Target, a bacterial ABM domain-containing protein: MNEFKTENKPFVLIARIHVKPGNVDQYLEIAAKVDAEVENSEPGMLFHNFDADPSDPLSFTWTEVYKNDAALIAHINNPPVQGYVEQHAELGDGFEIEIYGELGEEAIEAVKALGVPFKHFVTTDVGYVRQSITG

Starting antibody Fv, with heavy (HC) and light (LC) chains each numbered sequentially: VH: EVQLVQSGAEVKKPGSSVKVSCKASGYRFRIYAMSWVRQAPGQGLEWMGEILALLDIIYYAQKFQGRVTITADESTSTAYMELSSLRSEDTAVYYCARRELFSFLLDYWGQGTLVTVSS VL: NFMLTQPHSVSESPGKTVTISCTRSSGNIRTHSVQWYQQRPGSAPTTVIYRYSERPSGVPDRFSGSIDSSSNSASLTISGLKTEDEADYYCQSADVDGAVLVFGGGTKLTVL

Predicted complex (target, then binder):
């Protein structure tokens, strides 16, 4: 079973965030803080971006590219990330996850442990990853 | 059912080392961090450190840095805590406890291992 | 680095209510969640409250948790006290910039 080997099979995670009215400035502060901590501590996080929804001032999206399953498990267990999730519970009221690409069973179970709506978009074998991204 | 079963009580002399084991079952051992917490007689709980076995990501409490070594063996689902240069004040019950995903909660605890350091 | 301060002991009669405080010495109590553990003599701790106020399955609803931002503290409240509630209680939070987990000093609850 090849659930979370160190094999480089990048995948994309989208976290859809809804913020409680009045909390956007505080939310951007915790987002900026966790973003910096992830950059400093997670070499397997290849892309990590927090972007605003143009049609809803309370909706935001994390776009994340992971090197492999192990990078996701590292992220899930990273103390600054756990701290962010706890602060989201106070400041936000929506958190949904979509994953695009191949993901092993253990990583899927770990994501489900967050207890939020989760959808895994399974590969159609149409697609590619350039070697410059995998190193 | 999640279970954490620790090795038995030990009596040690000052200056020696002790290695306590914690065998996990009923969950995917390598994706949860395992913490070590000690409790001296009549005293409170004291966090010592933790390991995420999948990537050998280890944190040590500053107080124990240099004396404690935390390891894990994925093939046996067993975590280890080794404390060196033992002193009488290291007499305590040593617990392993699992850290929940996305959380700082220690949700399952081992039964504890009494380590007595006496001359 | 911070400390979590609890009263050393509290006591109250069966059927009454007790509150155990957990005060954070620096930083905001709301920055990281507070857990509460119960420990009976000779036993490992067990969770009674997590994330400030959530109860695990099987914990009676007479156990509750709360926050007071003005005093920078969390509290465990036990109503309808029973003799079986006599135990040590520990709060716990996190310090992502230092030691990962931090415990309070513990509170001995006596039910008279």
């Amino acid at each position: 079973m090849n659930e979370f080997k160190t094999e480089n099979k990048p995948f994309v995670l989208i976290a859809r965030i809804h913020v409680k009215p009045g909390n956007v400035d505080q939310y951007l502060e915790i987002a900026a803080k966790v973003d910096a901590e992830v950059e400093n501590s997670e070499p397997g996080m290849l892309f990590h971006n927090f972007d605003a929804d143009p049609s809803d001032p309370l909706s935001f999206t994390w776009t994340e590219v992971y090197k492999n399953d192990a990078a996701l498990i590292a992220h899930i267990n990273n103390p600054p990330v756990q701290g962010y999730v706890e602060q989201h519970a106070e400041l936000g009221d929506g958190f949904e996850i979509e994953i695009y690409g191949e993901l092993g069973e253990e990583a899927i179970e770990a994501v489900k442990a967050l207890g939020v709506p989760f959808k895994h978009f399974v590969t159609t074998d149409v697609g590619y990853v350039r070697q410059s991204i995998t190193g | 059912e999640v279970q954490l079963v620790q090795s038995g009580a030990e009596v040690k002399k000052p200056g020696s080392s002790v290695k306590v084991s914690c065998k996990a079952s009923g969950y995917r051992f390598r994706i949860y961090a395992m913490s070590w917490v000690r409790q001296a007689p009549g005293q409170g709980l004291e966090w010592m450190g933790e390991i995420l076995a999948l990537l050998d990501i280890i944190y040590y409490a500053q107080k124990f840095q240099g004396r404690v070594t935390i390891t894990a063996d994925e093939s046996t689902s067993t975590a280890y805590m080794e404390l060196s240069s033992l002193r009488s004040e290291d007499t305590a019950v040593y617990y392993c406890a699992r850290r929940e995903l996305f959380s700082f909660l220690l949700d399952y605890w081992g039964q504890g291992t009494l380590v007595t350091v006496s001359s | 680095n911070f400390m979590l301060t609890q009263p050393h002991s509290v006591s109250e009669s069966p059927g009454k209510t007790v509150t155990i405080s957990c005060t954070r010495s620096s930083g905001n109590i709301r920055t990281h969640s507070v857990q509460w553990y119960q420990q009976r003599p000779g036993s490992a701790p067990t969770t009674v409250i997590y994330r400030y106020s959530e109860r695990p399955s099987g914990v009676p609803d007479r156990f509750s948790g709360s926050i007071d931002s003005s005093s920078n503290s969390a509290s465990l409240t036990i109503s309808g006290l029973k003799t079986e509630d006599e135990a040590d209680y520990y709060c716990q939070s996190a310090d992502v910039d230092g030691a990962v987990l931090v415990f309070g000093g513990g509170t001995k609850l006596t039910v008279l």

All structures and binding outcomes here are computed predictions, with no measurements behind them.

## Round 1

HC R28 forms salt bridges with target E106 and E109, HC L101 contacts target I76, A110 and A113, and LC S33 hydrogen-bonds to target E86. How does HC R28S + HC L101I + LC S33F alter the interaction?

Prediction: It is greatly diminished, so the start remains the parent sequence. No reliable complex emerges to show why.

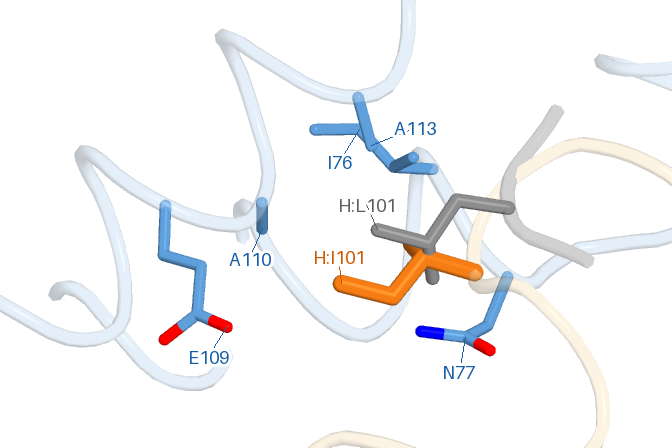
HC L101I near target I76, A110 and A113, with the old side chain gray, the new orange and the target blue. Dashes in these pictures mark polar contacts in a single prediction; the discussion ignores those that don't recur across predictions.

## Round 2

HC L54 rests on target A70 and I73, HC F102 on target I76, A113 and L114, and LC V96 on target P79. Does HC L54I + HC F102G + LC V96S weaken or strengthen the grip?

Prediction: It strengthens the modelled grip, and this becomes the parent sequence. HC I54 keeps both partners, HC G102 only grazes the target, and LC S96 gains a backbone hydrogen bond with target K33. Removing the ring may relieve crowding, but no change is tested alone.

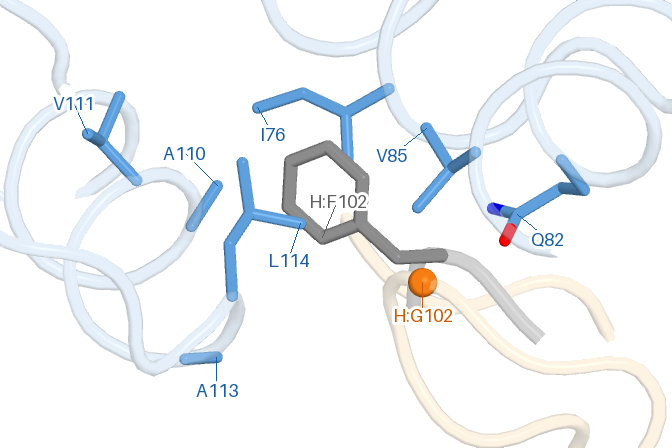
HC F102G near target I76, Q82, A113 and L114.

## Round 3

HC R30 pairs with target E106, HC L55 touches target A70, and HC F104 lies across target P79, Q82, G83 and E86. With HC R30F + HC L55V + HC F104Y, would the binder hold on more firmly?

Prediction: No, a far looser hold is expected, and the parent stays. The binder's placement is uncertain; losing a salt bridge or burying a hydroxyl could be responsible.

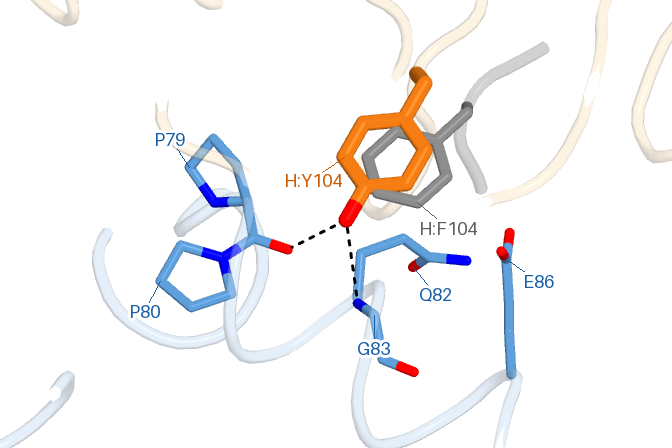
HC F104Y near target P79, Q82, G83 and E86.

## Round 4

HC I54 contacts target A70 and I73, HC G102 grazes target I76, Q82 and L114, and LC S96 hydrogen-bonds with target K33. Will HC I54L + HC G102M + LC S96V let the binder engage more strongly?

Prediction: No, computed engagement is much weaker, and the parent stays. Methionine reaches target I76, V81, Q82, V85 and L114, while HC L101 loses target A113. Its bulk may displace the loop, though the two reversions could also matter.

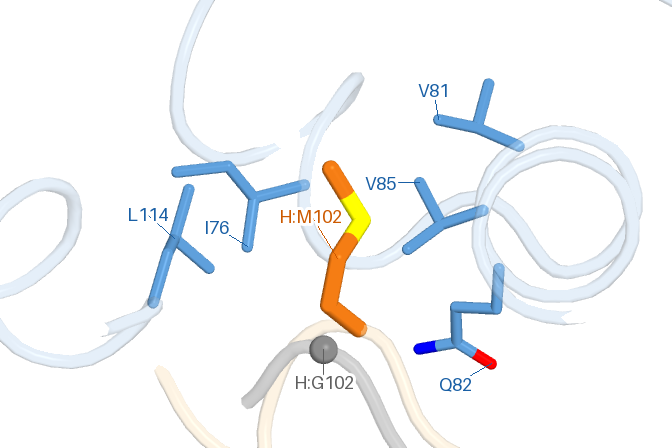
HC G102M near target I76, V81, Q82, V85 and L114.

## Round 5

HC L52 sits against target N77, and HC L101 against target A110 and A113. What does HC L52N + HC L101I do to the interaction?

Prediction: It is sharply diminished, and neither change is kept. No dependable structure results, but polar asparagine may be a poor substitute for leucine's packing.

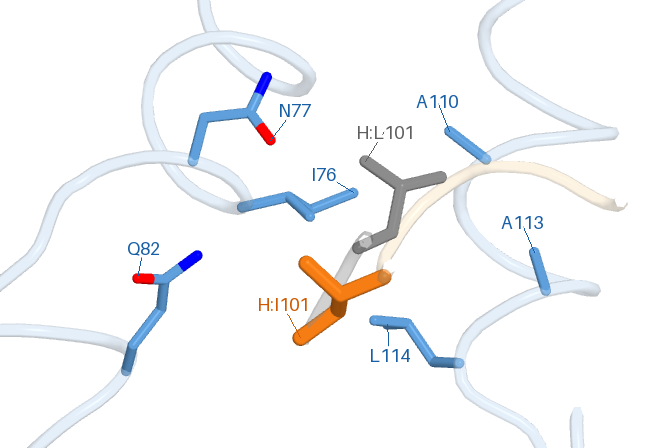
HC L101I near target I76, A110, A113 and L114.

## Round 6

HC Y59 hydrogen-bonds to target N78 and leans on target P79, while HC G102 skims target I76, Q82 and L114. Does HC Y59H + HC G102D tighten or loosen the grip?

Prediction: The modelled grip loosens greatly, leaving the parent in place. The geometry is unresolved. Aspartate may put charge beside hydrophobic residues, and histidine may lack tyrosine's reach.

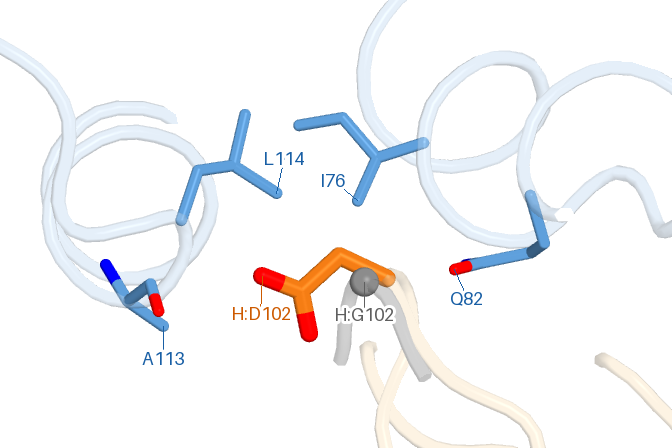
HC G102D overlaid on the parent pose, near target I76, Q82, A113 and L114.

## Round 7

HC L55 touches target A70, HC G102 brushes target I76, Q82 and L114, and LC R30 pairs with target E90. Would HC L55I + HC G102S + LC R30N give a firmer hold?

Prediction: No, a much weaker hold is expected, and the parent stays. Asparagine cannot keep the salt bridge, a plausible cost, though there is no trustworthy pose to check.

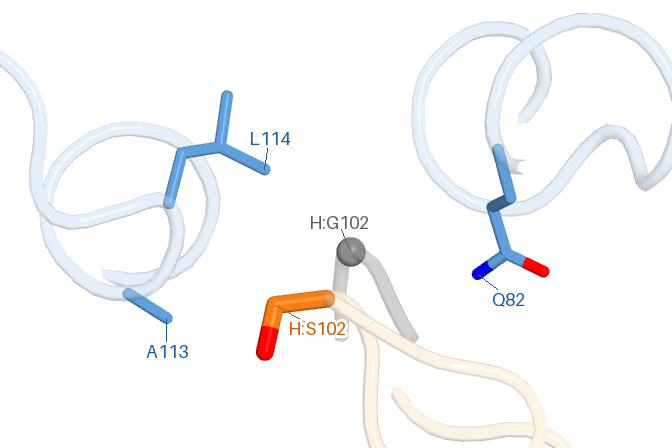
HC G102S near target Q82, A113 and L114.

## Round 8

HC R28 lies against target E105, E106 and E109, LC S33 hydrogen-bonds to target E86, and LC A99 grazes target P79. Will HC R28S + LC S33F + LC A99G strengthen engagement?

Prediction: Yes, computed engagement is stronger, and all three enter the parent sequence. HC S28 gives up two salt bridges but still touches target E106, and LC G99 remains peripheral. LC F33 keeps the backbone hydrogen bond and covers target E86 and A89. That added packing against the helix may contribute.

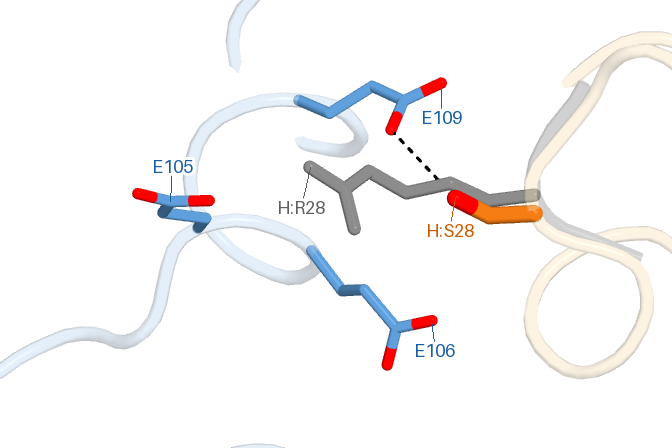
HC R28S near target E105, E106 and E109.

## Round 9

HC I31 contacts target I73, N77 and E106, HC L105 has no steady partner, and LC S96 now skims target P79, P80 and G83. How does HC I31V + HC L105Y + LC S96G affect the interaction?

Prediction: It is greatly diminished, and the changes are dropped. With no reliable complex, lost packing from the shorter valine or altered loop shapes are only possibilities.

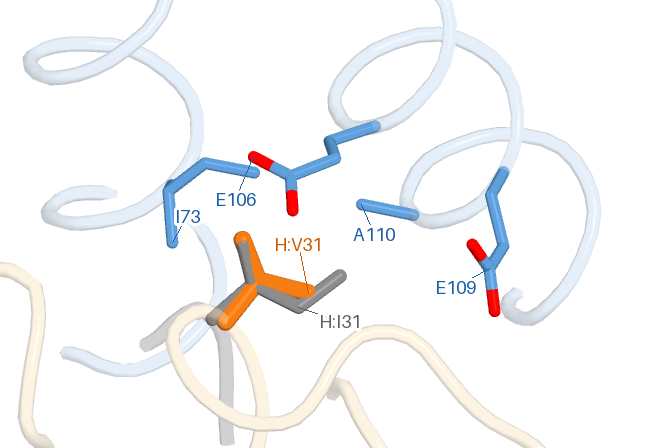
HC I31V near target I73, E106, E109 and A110.

## Round 10

HC R30 forms a salt bridge with target E106, and LC H32 hydrogen-bonds to target E86. Does HC R30H + LC H32Q weaken or strengthen the grip?

Prediction: Neither, the modelled grip is essentially unchanged, so the parent stays. HC H30 hydrogen-bonds to target E106 and touches target N2 and F4, while LC Q32 bonds to the backbone of target G83. These gains may offset losses, including HC Y59's bond to target N78.

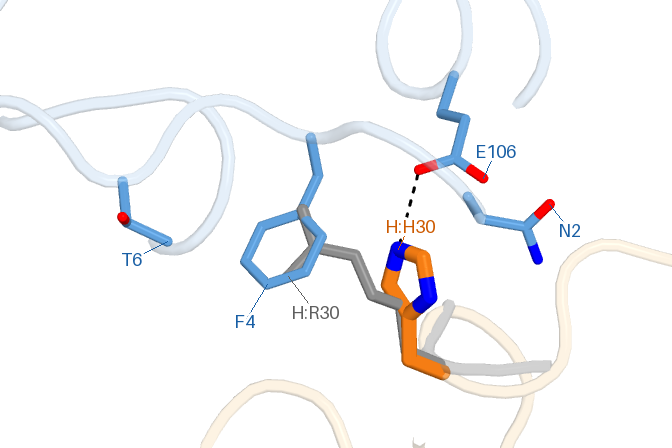
HC R30H near target N2, F4 and E106.

## Round 11

HC L101 rests on target A110 and A113, while LC G98 makes no lasting contact. With HC L101I + LC G98R, would the binder hold on more firmly?

Prediction: Yes, a firmer hold is expected, and both join the parent sequence. HC I101 adds target I76 and L114, and HC I31 gains target A110. LC R98 has no steady partner, suggesting that isoleucine's fit to this hydrophobic patch matters more. Every change from round 1 is now in the parent, so their effects appear to depend on context.

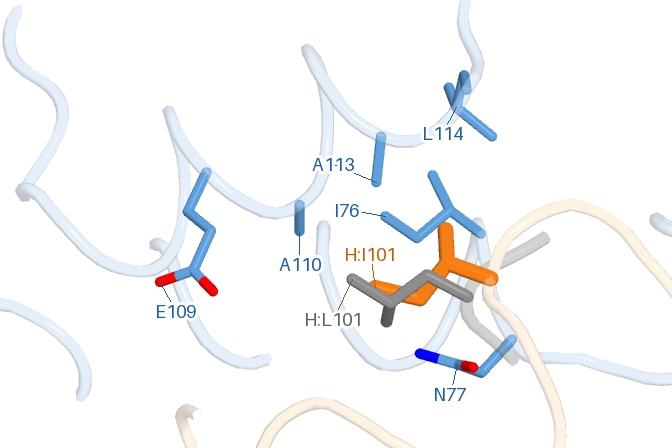
HC L101I among target I76, A110, A113 and L114.

## Round 12

HC L55 touches target A70, LC H32 now grazes target G83 and E86, and LC S53 has no steady contact. Will HC L55D + LC H32N + LC S53T let the binder engage more strongly?

Prediction: No, about as strongly in the model, and the parent stays. LC N32 hydrogen-bonds to target E86, perhaps balancing the reduced packing of HC D55 and HC I101.

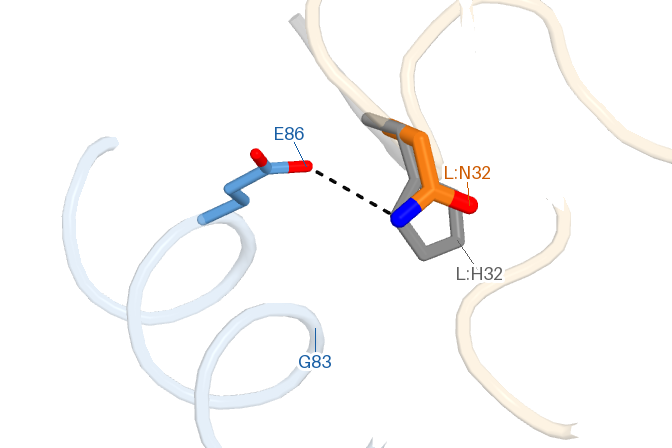
LC H32N near target G83 and E86.

## Round 13

HC R30 pairs with target E106 but lies near positively charged target K5. HC I54 contacts target A70 and I73, and LC F33 covers target E86 and A89. How does HC R30W + HC I54S + LC F33Y alter the interaction?

Prediction: It is essentially unaltered, and the parent stays. HC W30 spreads over target K5, D69, A70, I73 and E106, HC S54 hydrogen-bonds to target K5, and LC Y33 loses target A89. Tryptophan seems to take over the packing that isoleucine supplied.

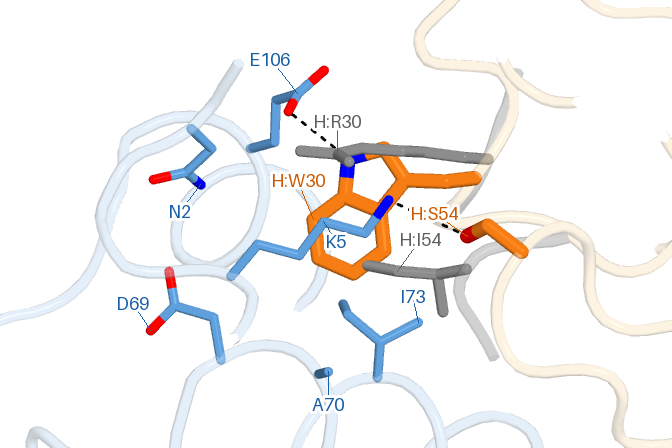
HC R30W + HC I54S near target K5, A70, I73 and E106.

## Round 14

HC I31 contacts target I73, N77, E106, E109 and A110, HC S103 makes a backbone hydrogen bond with target Q82, and LC S96 skims target P79, P80 and G83. Does HC I31M + HC S103T + LC S96L tighten or loosen the grip?

Prediction: The modelled grip loosens sharply, and the changes are dropped. Larger or longer side chains may crowd the interface, but no dependable pose shows this.

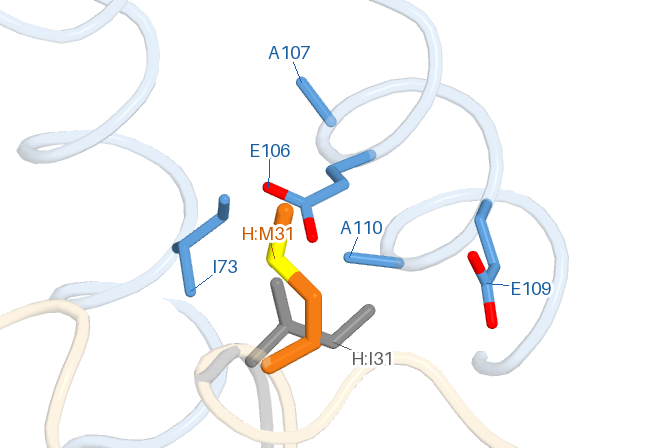
HC I31M overlaid on the parent pose, near target I73, E106, E109 and A110.

## What the target favors

The best design comes from round 11 and is predicted to bind far better than the start, with a confidently modelled interface. It carries HC R28S + HC L54I + HC L101I + HC F102G + LC S33F + LC V96S + LC G98R + LC A99G.

Final sequence: VH: EVQLVQSGAEVKKPGSSVKVSCKASGYSFRIYAMSWVRQAPGQGLEWMGEILAILDIIYYAQKFQGRVTITADESTSTAYMELSSLRSEDTAVYYCARREIGSFLLDYWGQGTLVTVSS VL: NFMLTQPHSVSESPGKTVTISCTRSSGNIRTHFVQWYQQRPGSAPTTVIYRYSERPSGVPDRFSGSIDSSSNSASLTISGLKTEDEADYYCQSADSDRGVLVFGGGTKLTVL

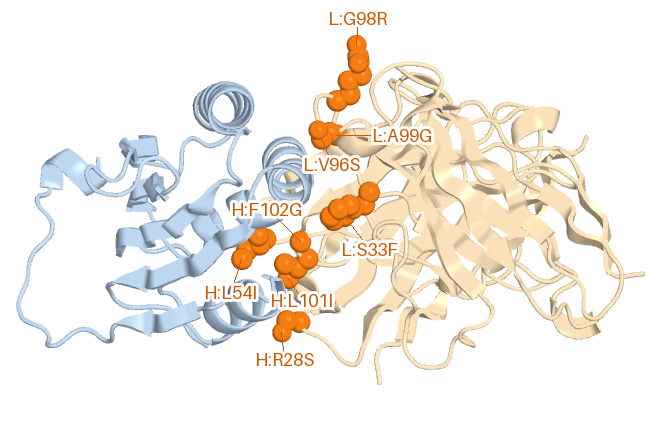
The final complex, target pale blue and binder pale orange, with side chains that differ from the start as orange spheres.

The predictions favor branched hydrophobic side chains against the target's helices: HC I31 and HC I54 at target I73, and HC I101 among target I76, A110, A113 and L114. Next door they favor tiny HC G102, which joins HC S103 in backbone hydrogen bonds with target Q82. Aromatic HC Y59, HC F104 and LC F33 cover the target from N78 to A89, while HC R30 and LC R30 pair with target E106 and E90 respectively.

HC position 30 also tolerates histidine or tryptophan, both still hydrogen-bonding to target E106. The predictions disfavor designs that replace HC G102, HC I31, HC L52, HC Y59, HC F104, LC R30 or LC S96, although each such change is tested only alongside others.